An arginine, flanked by a lysine and a valine, sat in a loop of the target, a MoaD/ThiS family protein from Candidatus Thorarchaeota. Two glutamates of an antibody Fv faced it.

Target sequence: MVTHVSDTAIKTRIRKLIVTEPKTVAQLLLELELSDDHVVLIGGKRVALDYQLEENDSVVVLPRIAGG

Starting Fv: VH: QVQLVQSGAEVKKPGASVKVSCKASGYTFTEYYIQWVRQAPGQGLEWMGEIYAKSGKAEYTENFKDRVTMTRDTSTSTVYMELSSLRSEDTAVYYCAREYTLDNYIIALDVWGQGTLVTVSS VL: DIQMTQSPSSLSASVGDRVTITCGASENIYFYLNWYQQKPGKAPKLLIYGADSLADGVPSRFSGSGSGTDFTLTISSLQPEDFATYYCQNLISRPITFGQGTKVEIK

Every verdict on binding came from computation rather than measurement, as did every structure. Binder residues are marked heavy or light, and all others, such as that arginine, R46, belong to the target. Numbering is sequential along each chain and follows no antibody scheme. In each round, a script made one or more swaps in the parent, the best design so far.

Round 1 made heavy E31D and heavy I107L. The glutamate had formed a salt bridge with K45, and the isoleucine had rested against L62. The predicted effect on binding was favorable, and both were kept. The aspartate preserved the bridge, while the leucine met V39 and R46. Its different branching may have fitted better, though neither swap was tested alone.

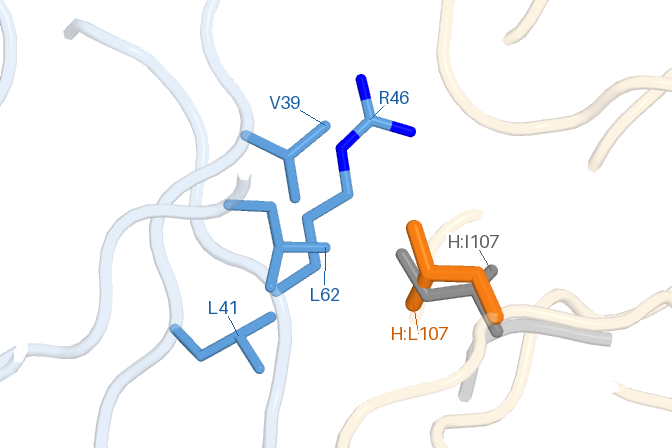
Heavy I107L near V39, L41, R46 and L62, with the old side chain gray, the new one orange and target residues blue. The close-ups each come from a single predicted structure, whose polar contacts are dashed; the text counts only contacts that most of the models share.

Round 2 tried heavy K57S, replacing a lysine that lay along A48, L49 and D50. Applied to the parent, it favored binding in the model and was carried forward. The serine only grazed A48 and D50, so this edge may have suited a small side chain better than a long, flexible one.

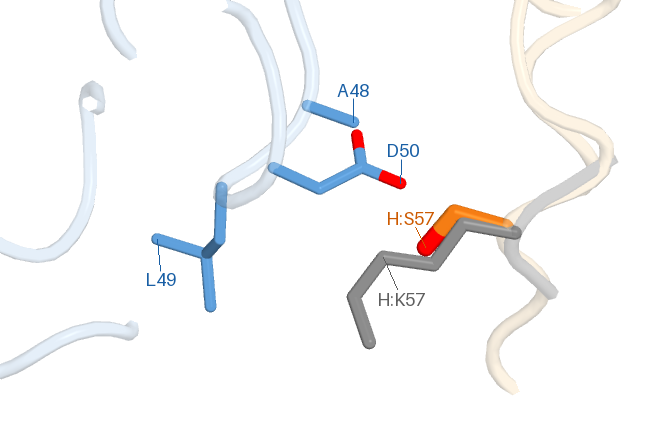
Heavy K57S beside target A48, L49 and D50.

Round 3 tested heavy Y52R, where the tyrosine had covered V47, A48 and Y51. The swap was predicted to leave the Fv binding far less tightly, and was dropped. No reliable pose emerged. A flexible, charged chain was presumably a poor substitute for a ring on this largely nonpolar patch.

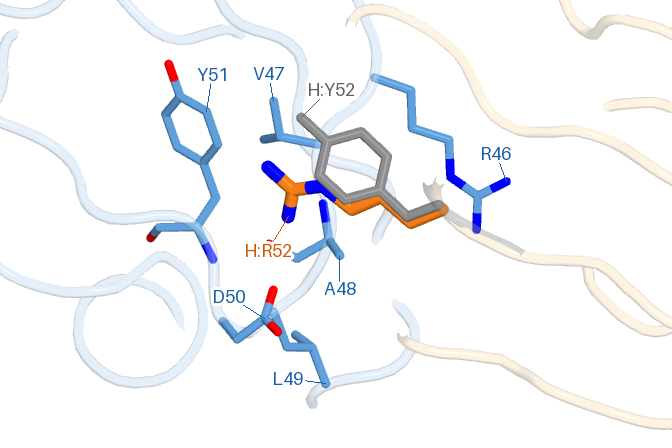
Heavy Y52R, laid onto the parent's pose, near target V47, A48 and Y51.

Round 4 combined heavy L107W and light I92W. The leucine had touched V39 and R46, the isoleucine L62 and I65. The computed effect was unfavorable, so the parent stayed. The pose shifted: heavy W107 found no stable partner, light W92 met I10, and light I2 and light Y30 lost I65. One or both tryptophans were probably too bulky.

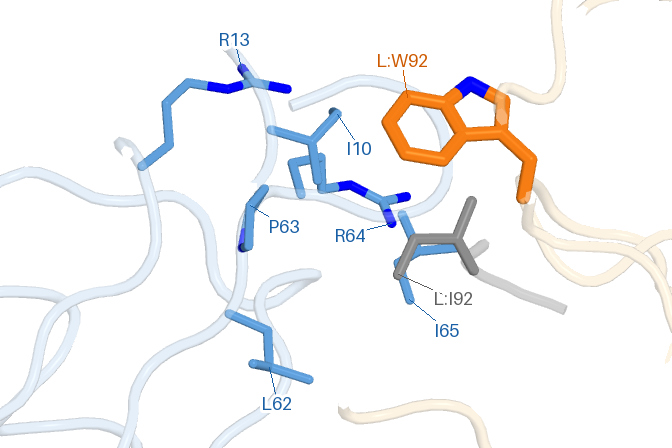
Light I92W among target I10, L62 and I65.

Round 5 tried heavy Y52F, removing only the hydroxyl from the ring over V47, A48 and Y51. In the model this strongly disfavored binding, and the tyrosine stayed. Phenylalanine still reached V47 and A48, but not Y51. The hydroxyl appeared to matter, although the contacts did not explain so large a loss.

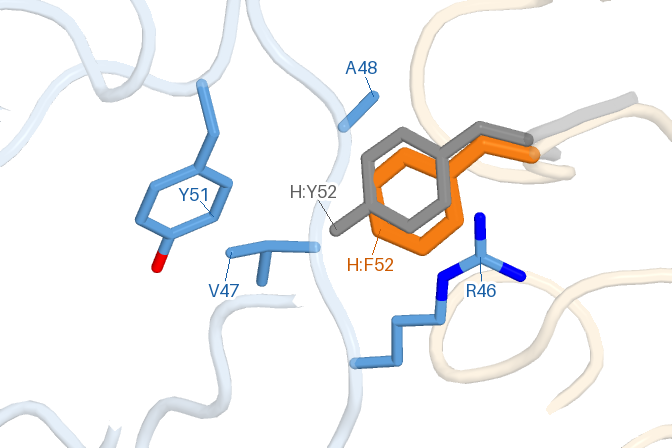
Heavy Y52F beside target V47, A48 and Y51.

Round 6 paired heavy Y105L with light R94M. The tyrosine had spanned I14, K16, L41 and V60, and the arginine had sat near the similarly charged R46. Predicted binding was about as tight as before, and neither was kept. In a shifted pose, the leucine skimmed I14, L41 and L62, and the methionine brushed R46. Relief of repulsion may have offset lost packing.

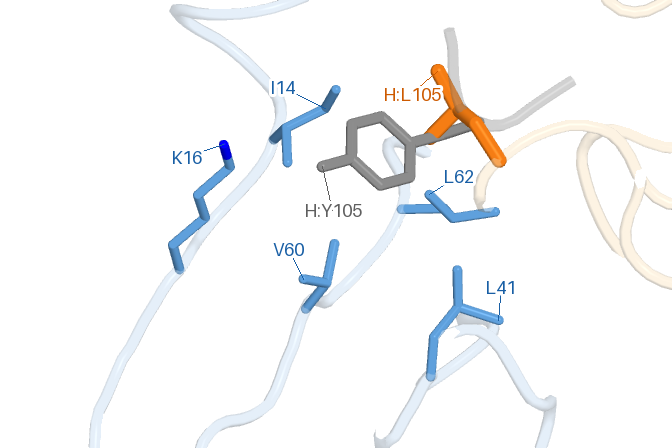
Heavy Y105L with target I14, K16, L41, V60 and L62.

Round 7 made heavy Y32K, heavy S55T, light E27P and light Y32P. Heavy Y32 had leaned on K45, and heavy S55 had hydrogen-bonded to D50. Light E27 had grazed I65, A66 and G68, while light Y32 had touched P63 and bonded to the T12 backbone. The predicted effect was strongly unfavorable, and all were discarded. With no dependable pose the cause stayed unclear, though two prolines could have distorted the first light-chain loop.

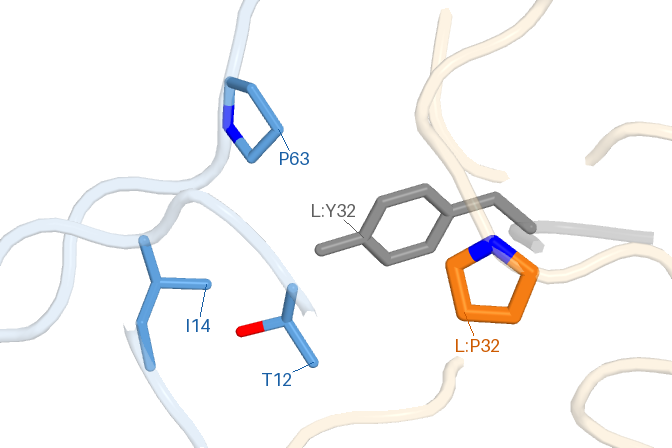
Light Y32P, laid onto the parent's pose, near target T12, I14 and P63.

Round 8 tested light Y30D and light L91A. The tyrosine had lain against R13 and I65, while the leucine had no lasting contact. Applied to the parent, the pair favored modelled binding and was adopted. The aspartate only brushed T12, and the alanine engaged nothing steadily. Heavy Y105 gained L62 as light I92 lost it, and light Y32 gave up its bond to T12. These contacts offered no clear reason for the gain.

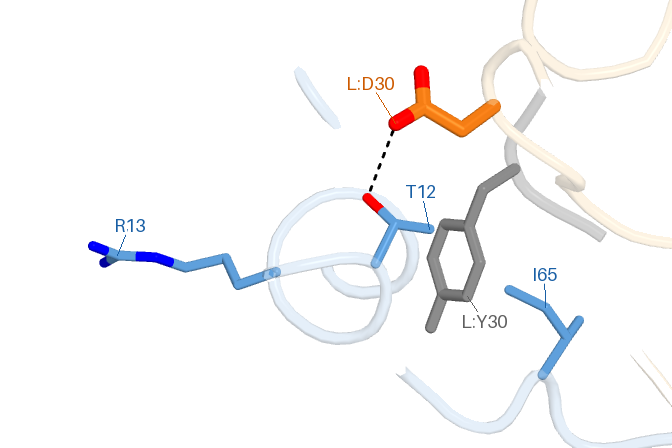
Light Y30D near target T12, R13 and I65.

Round 9 tried heavy S55I at the serine hydrogen-bonded to D50. The Fv was expected to bind less tightly, so the serine remained. Isoleucine pressed against D50 and Y51, and heavy S57 picked up a bond to D50. That apparently did not make up for placing a greasy group beside a carboxylate.

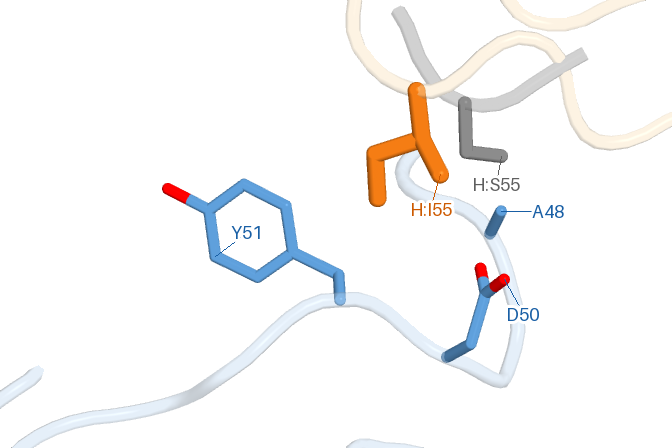
Heavy S55I beside target A48, D50 and Y51.

Round 10 made heavy K54H, heavy T101V, light R94K and light P95V. Heavy K54 had touched Y51, and heavy T101 had met L41 and G44, bonding to the latter's backbone. Light R94 had sat near R46, and light P95 had no regular partner. The computed effect was favorable, and all four entered the parent.

Light K94 now formed a salt bridge with D37, heavy V101 retained only L41, and the other two made no steady contact. Light D30, light Y32 and light I92 gathered around I10, while heavy L107 eased off V39 and R46. Trading repulsion for an ion pair plausibly helped, but no single swap could be credited.

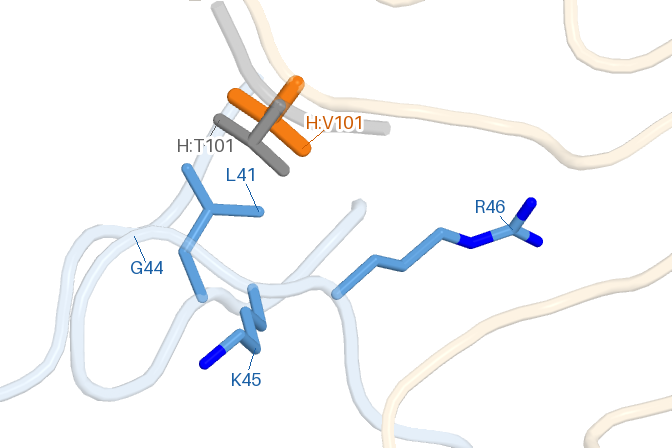
Heavy T101V near target L41, G44, K45 and R46.

Round 11 combined heavy E99Q and heavy V101Q. The glutamate had formed a salt bridge with R46, and the valine had rested on L41. Together the swaps strongly disfavored predicted binding and were set aside. The complex could not be placed with confidence. Neutralizing a partner of R46 was a likely cause, though the lost valine may also have counted.

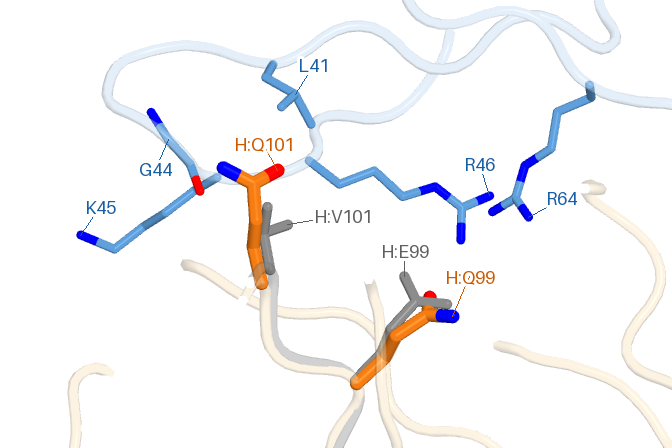
Heavy E99Q and heavy V101Q, laid onto the parent's pose, near target L41, G44 and R46.

Round 12 paired heavy S57P, at the serine skimming A48 and D50, with heavy E99Q, again at the R46 bridge. Binding was predicted to be far weaker, and the parent stood. Again there was no trustworthy pose. The shared swap pointed toward the lost charge, but proline could have done its own damage.

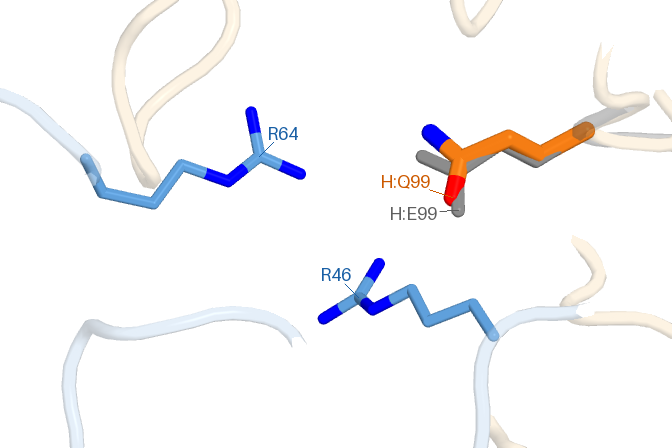
Heavy E99Q, laid onto the parent's pose, with target R46 and R64.

Round 13 tested heavy S55N and light K94R, at residues that had engaged D50 and D37 respectively. The modelled effect was unfavorable, and neither was retained. The hydrogen bond and salt bridge both survived, but the arginine lacked lysine's close packing against D37, and heavy Y105 lost its packing against K16. Fit may have mattered beyond matching chemistry.

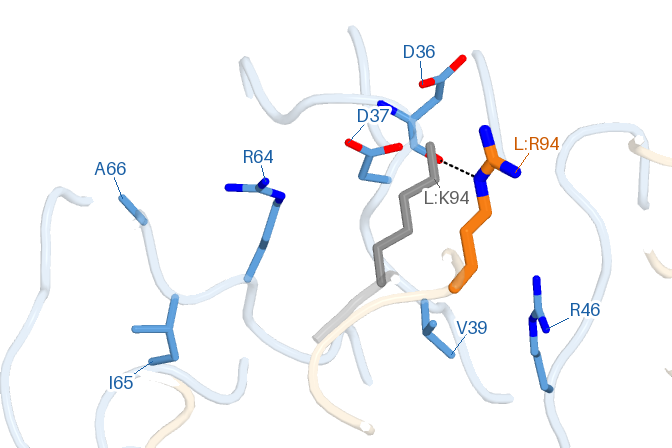
Light K94R near target D37, R46 and R64.

Round 14 made heavy Q35V and light I92K. The glutamine had grazed R46, and the isoleucine had nestled against I10 and I65, with a backbone bond to I65. Applied to the parent, the swaps disfavored computed binding and were rejected. The valine had no stable contact. The lysine still touched I65 and made a backbone bond with R64, but lost I10 and brought its charge near R13, a probable source of repulsion.

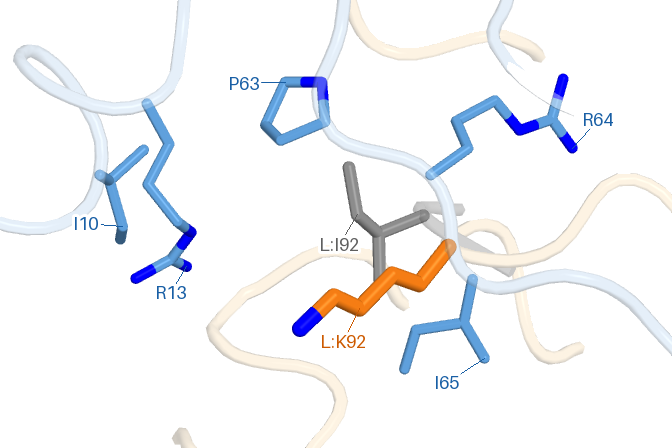
Light I92K among target I10, R13, R64 and I65.

Round 15 tried heavy Y52W, heavy E99D, heavy V101T and light D30L. In that order, the old residues had covered V47 and A48, bridged to R46, touched L41, and held I10 by packing and a bond to its backbone. The Fv was expected to bind much less tightly, and nothing was kept.

The tryptophan added Y51, the aspartate still bridged to R46, the threonine bonded to G44, and the leucine met R13, P63 and I65. The pose had shifted, however, and heavy S55 lost its bond to D50. That rearrangement may have outweighed the new contacts, with no one swap clearly responsible.

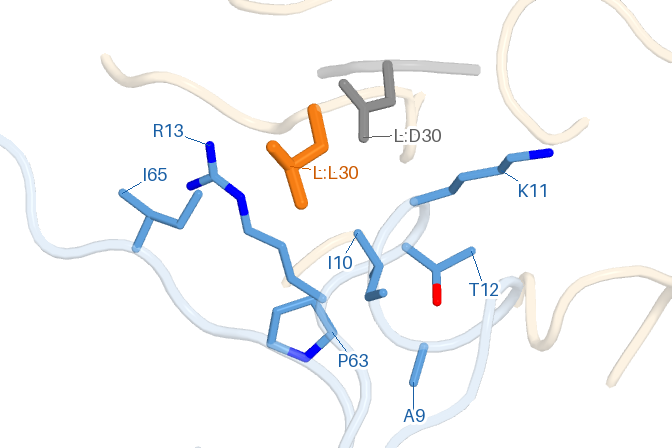
Light D30L near target I10, R13, P63 and I65.

Round 16 tested light D30F alone, at the aspartate holding I10. The predicted effect was about nil, so the aspartate stayed. Phenylalanine lay against I10 and I65 without the backbone bond, and heavy Y105 let go of K16. Added nonpolar contact seemed to balance the lost hydrogen bonds.

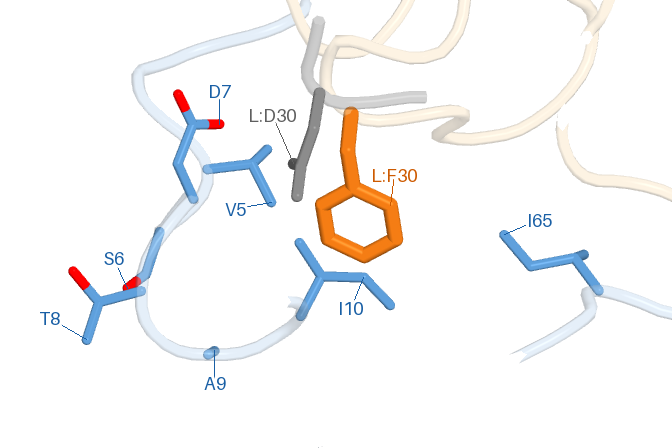
Light D30F beside target A9, I10 and I65.

Round 17 combined heavy Y32G, at the ring against K45, with light D30E, at the I10 contact. In the model the pair was roughly neutral for binding and was not adopted. The glycine only brushed R46, while the glutamate kept both I10 interactions and reached A9. Either the ring contributed little or the swaps offset each other.

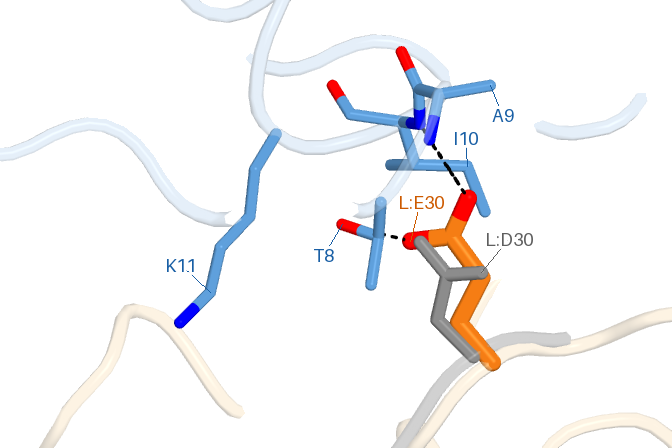
Light D30E with target T8, A9, I10 and K11.

Round 18 made heavy L107I and light S93G. The leucine had lightly touched V39, R46, L62 and R64, and the serine had made a backbone hydrogen bond with R64. Predicted binding stayed about as tight, and the parent was unchanged. The isoleucine grazed V39 and L62, and the glycine R64 and I65, suggesting that both positions tolerated modest changes in this pose.

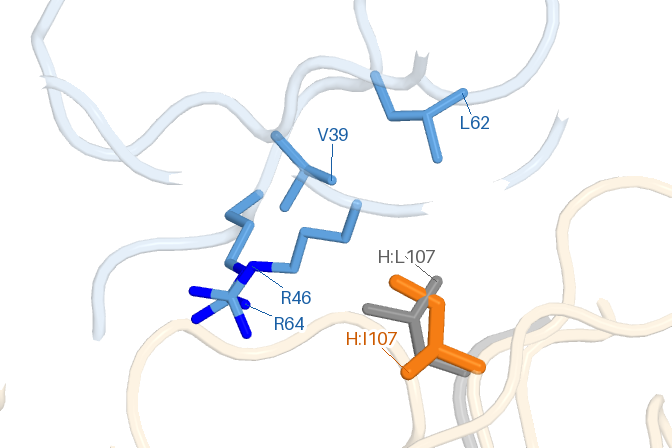
Heavy L107I near target V39, R46, L62 and R64.

The best design was the one from round 10, predicted to bind far better than the start, with a confidently modelled interface. Its heavy chain carried E31D, K54H, K57S, T101V and I107L, and its light chain Y30D, L91A, R94K and P95V.

Final Fv: VH: QVQLVQSGAEVKKPGASVKVSCKASGYTFTDYYIQWVRQAPGQGLEWMGEIYAHSGSAEYTENFKDRVTMTRDTSTSTVYMELSSLRSEDTAVYYCAREYVLDNYILALDVWGQGTLVTVSS VL: DIQMTQSPSSLSASVGDRVTITCGASENIDFYLNWYQQKPGKAPKLLIYGADSLADGVPSRFSGSGSGTDFTLTISSLQPEDFATYYCQNAISKVITFGQGTKVEIK

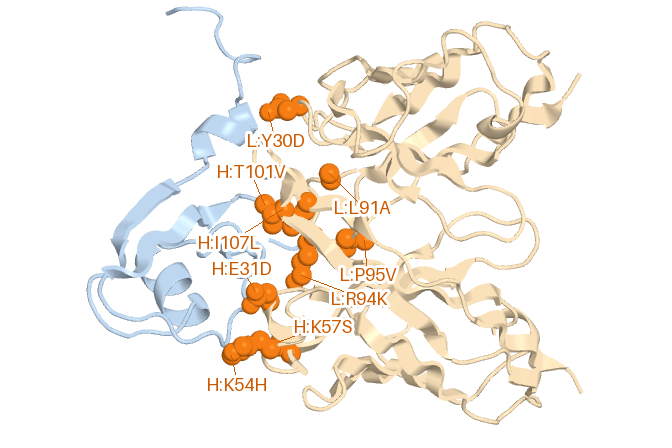
The whole final complex, with the target pale blue, the binder pale orange and side chains that differ from the start as orange spheres.

The predictions favored a binder that answered the target's charges: glutamates at heavy 50 and heavy 99 for R46, an acid at heavy 31 for K45, and lysine at light 94 for D37. Single swaps gave the clearest evidence, supporting tyrosine at heavy 52 over V47 and A48, a hydrogen-bonding serine at heavy 55 beside D50, and serine over lysine at heavy 57. Nonpolar packing came from heavy Y105 across I14, L41, V60 and L62, heavy V101 on L41, and light I92 against I10 and I65. Light 30 was more forgiving, accepting either acid or phenylalanine.

The predictions argued against replacing heavy Y52, even with phenylalanine, and against a greasy side chain at heavy 55. Less certainly, because the swaps came in groups, they disfavored neutralizing heavy E99, a positive charge at light 92, tryptophan there or at heavy 107, and new prolines in the contacting loops.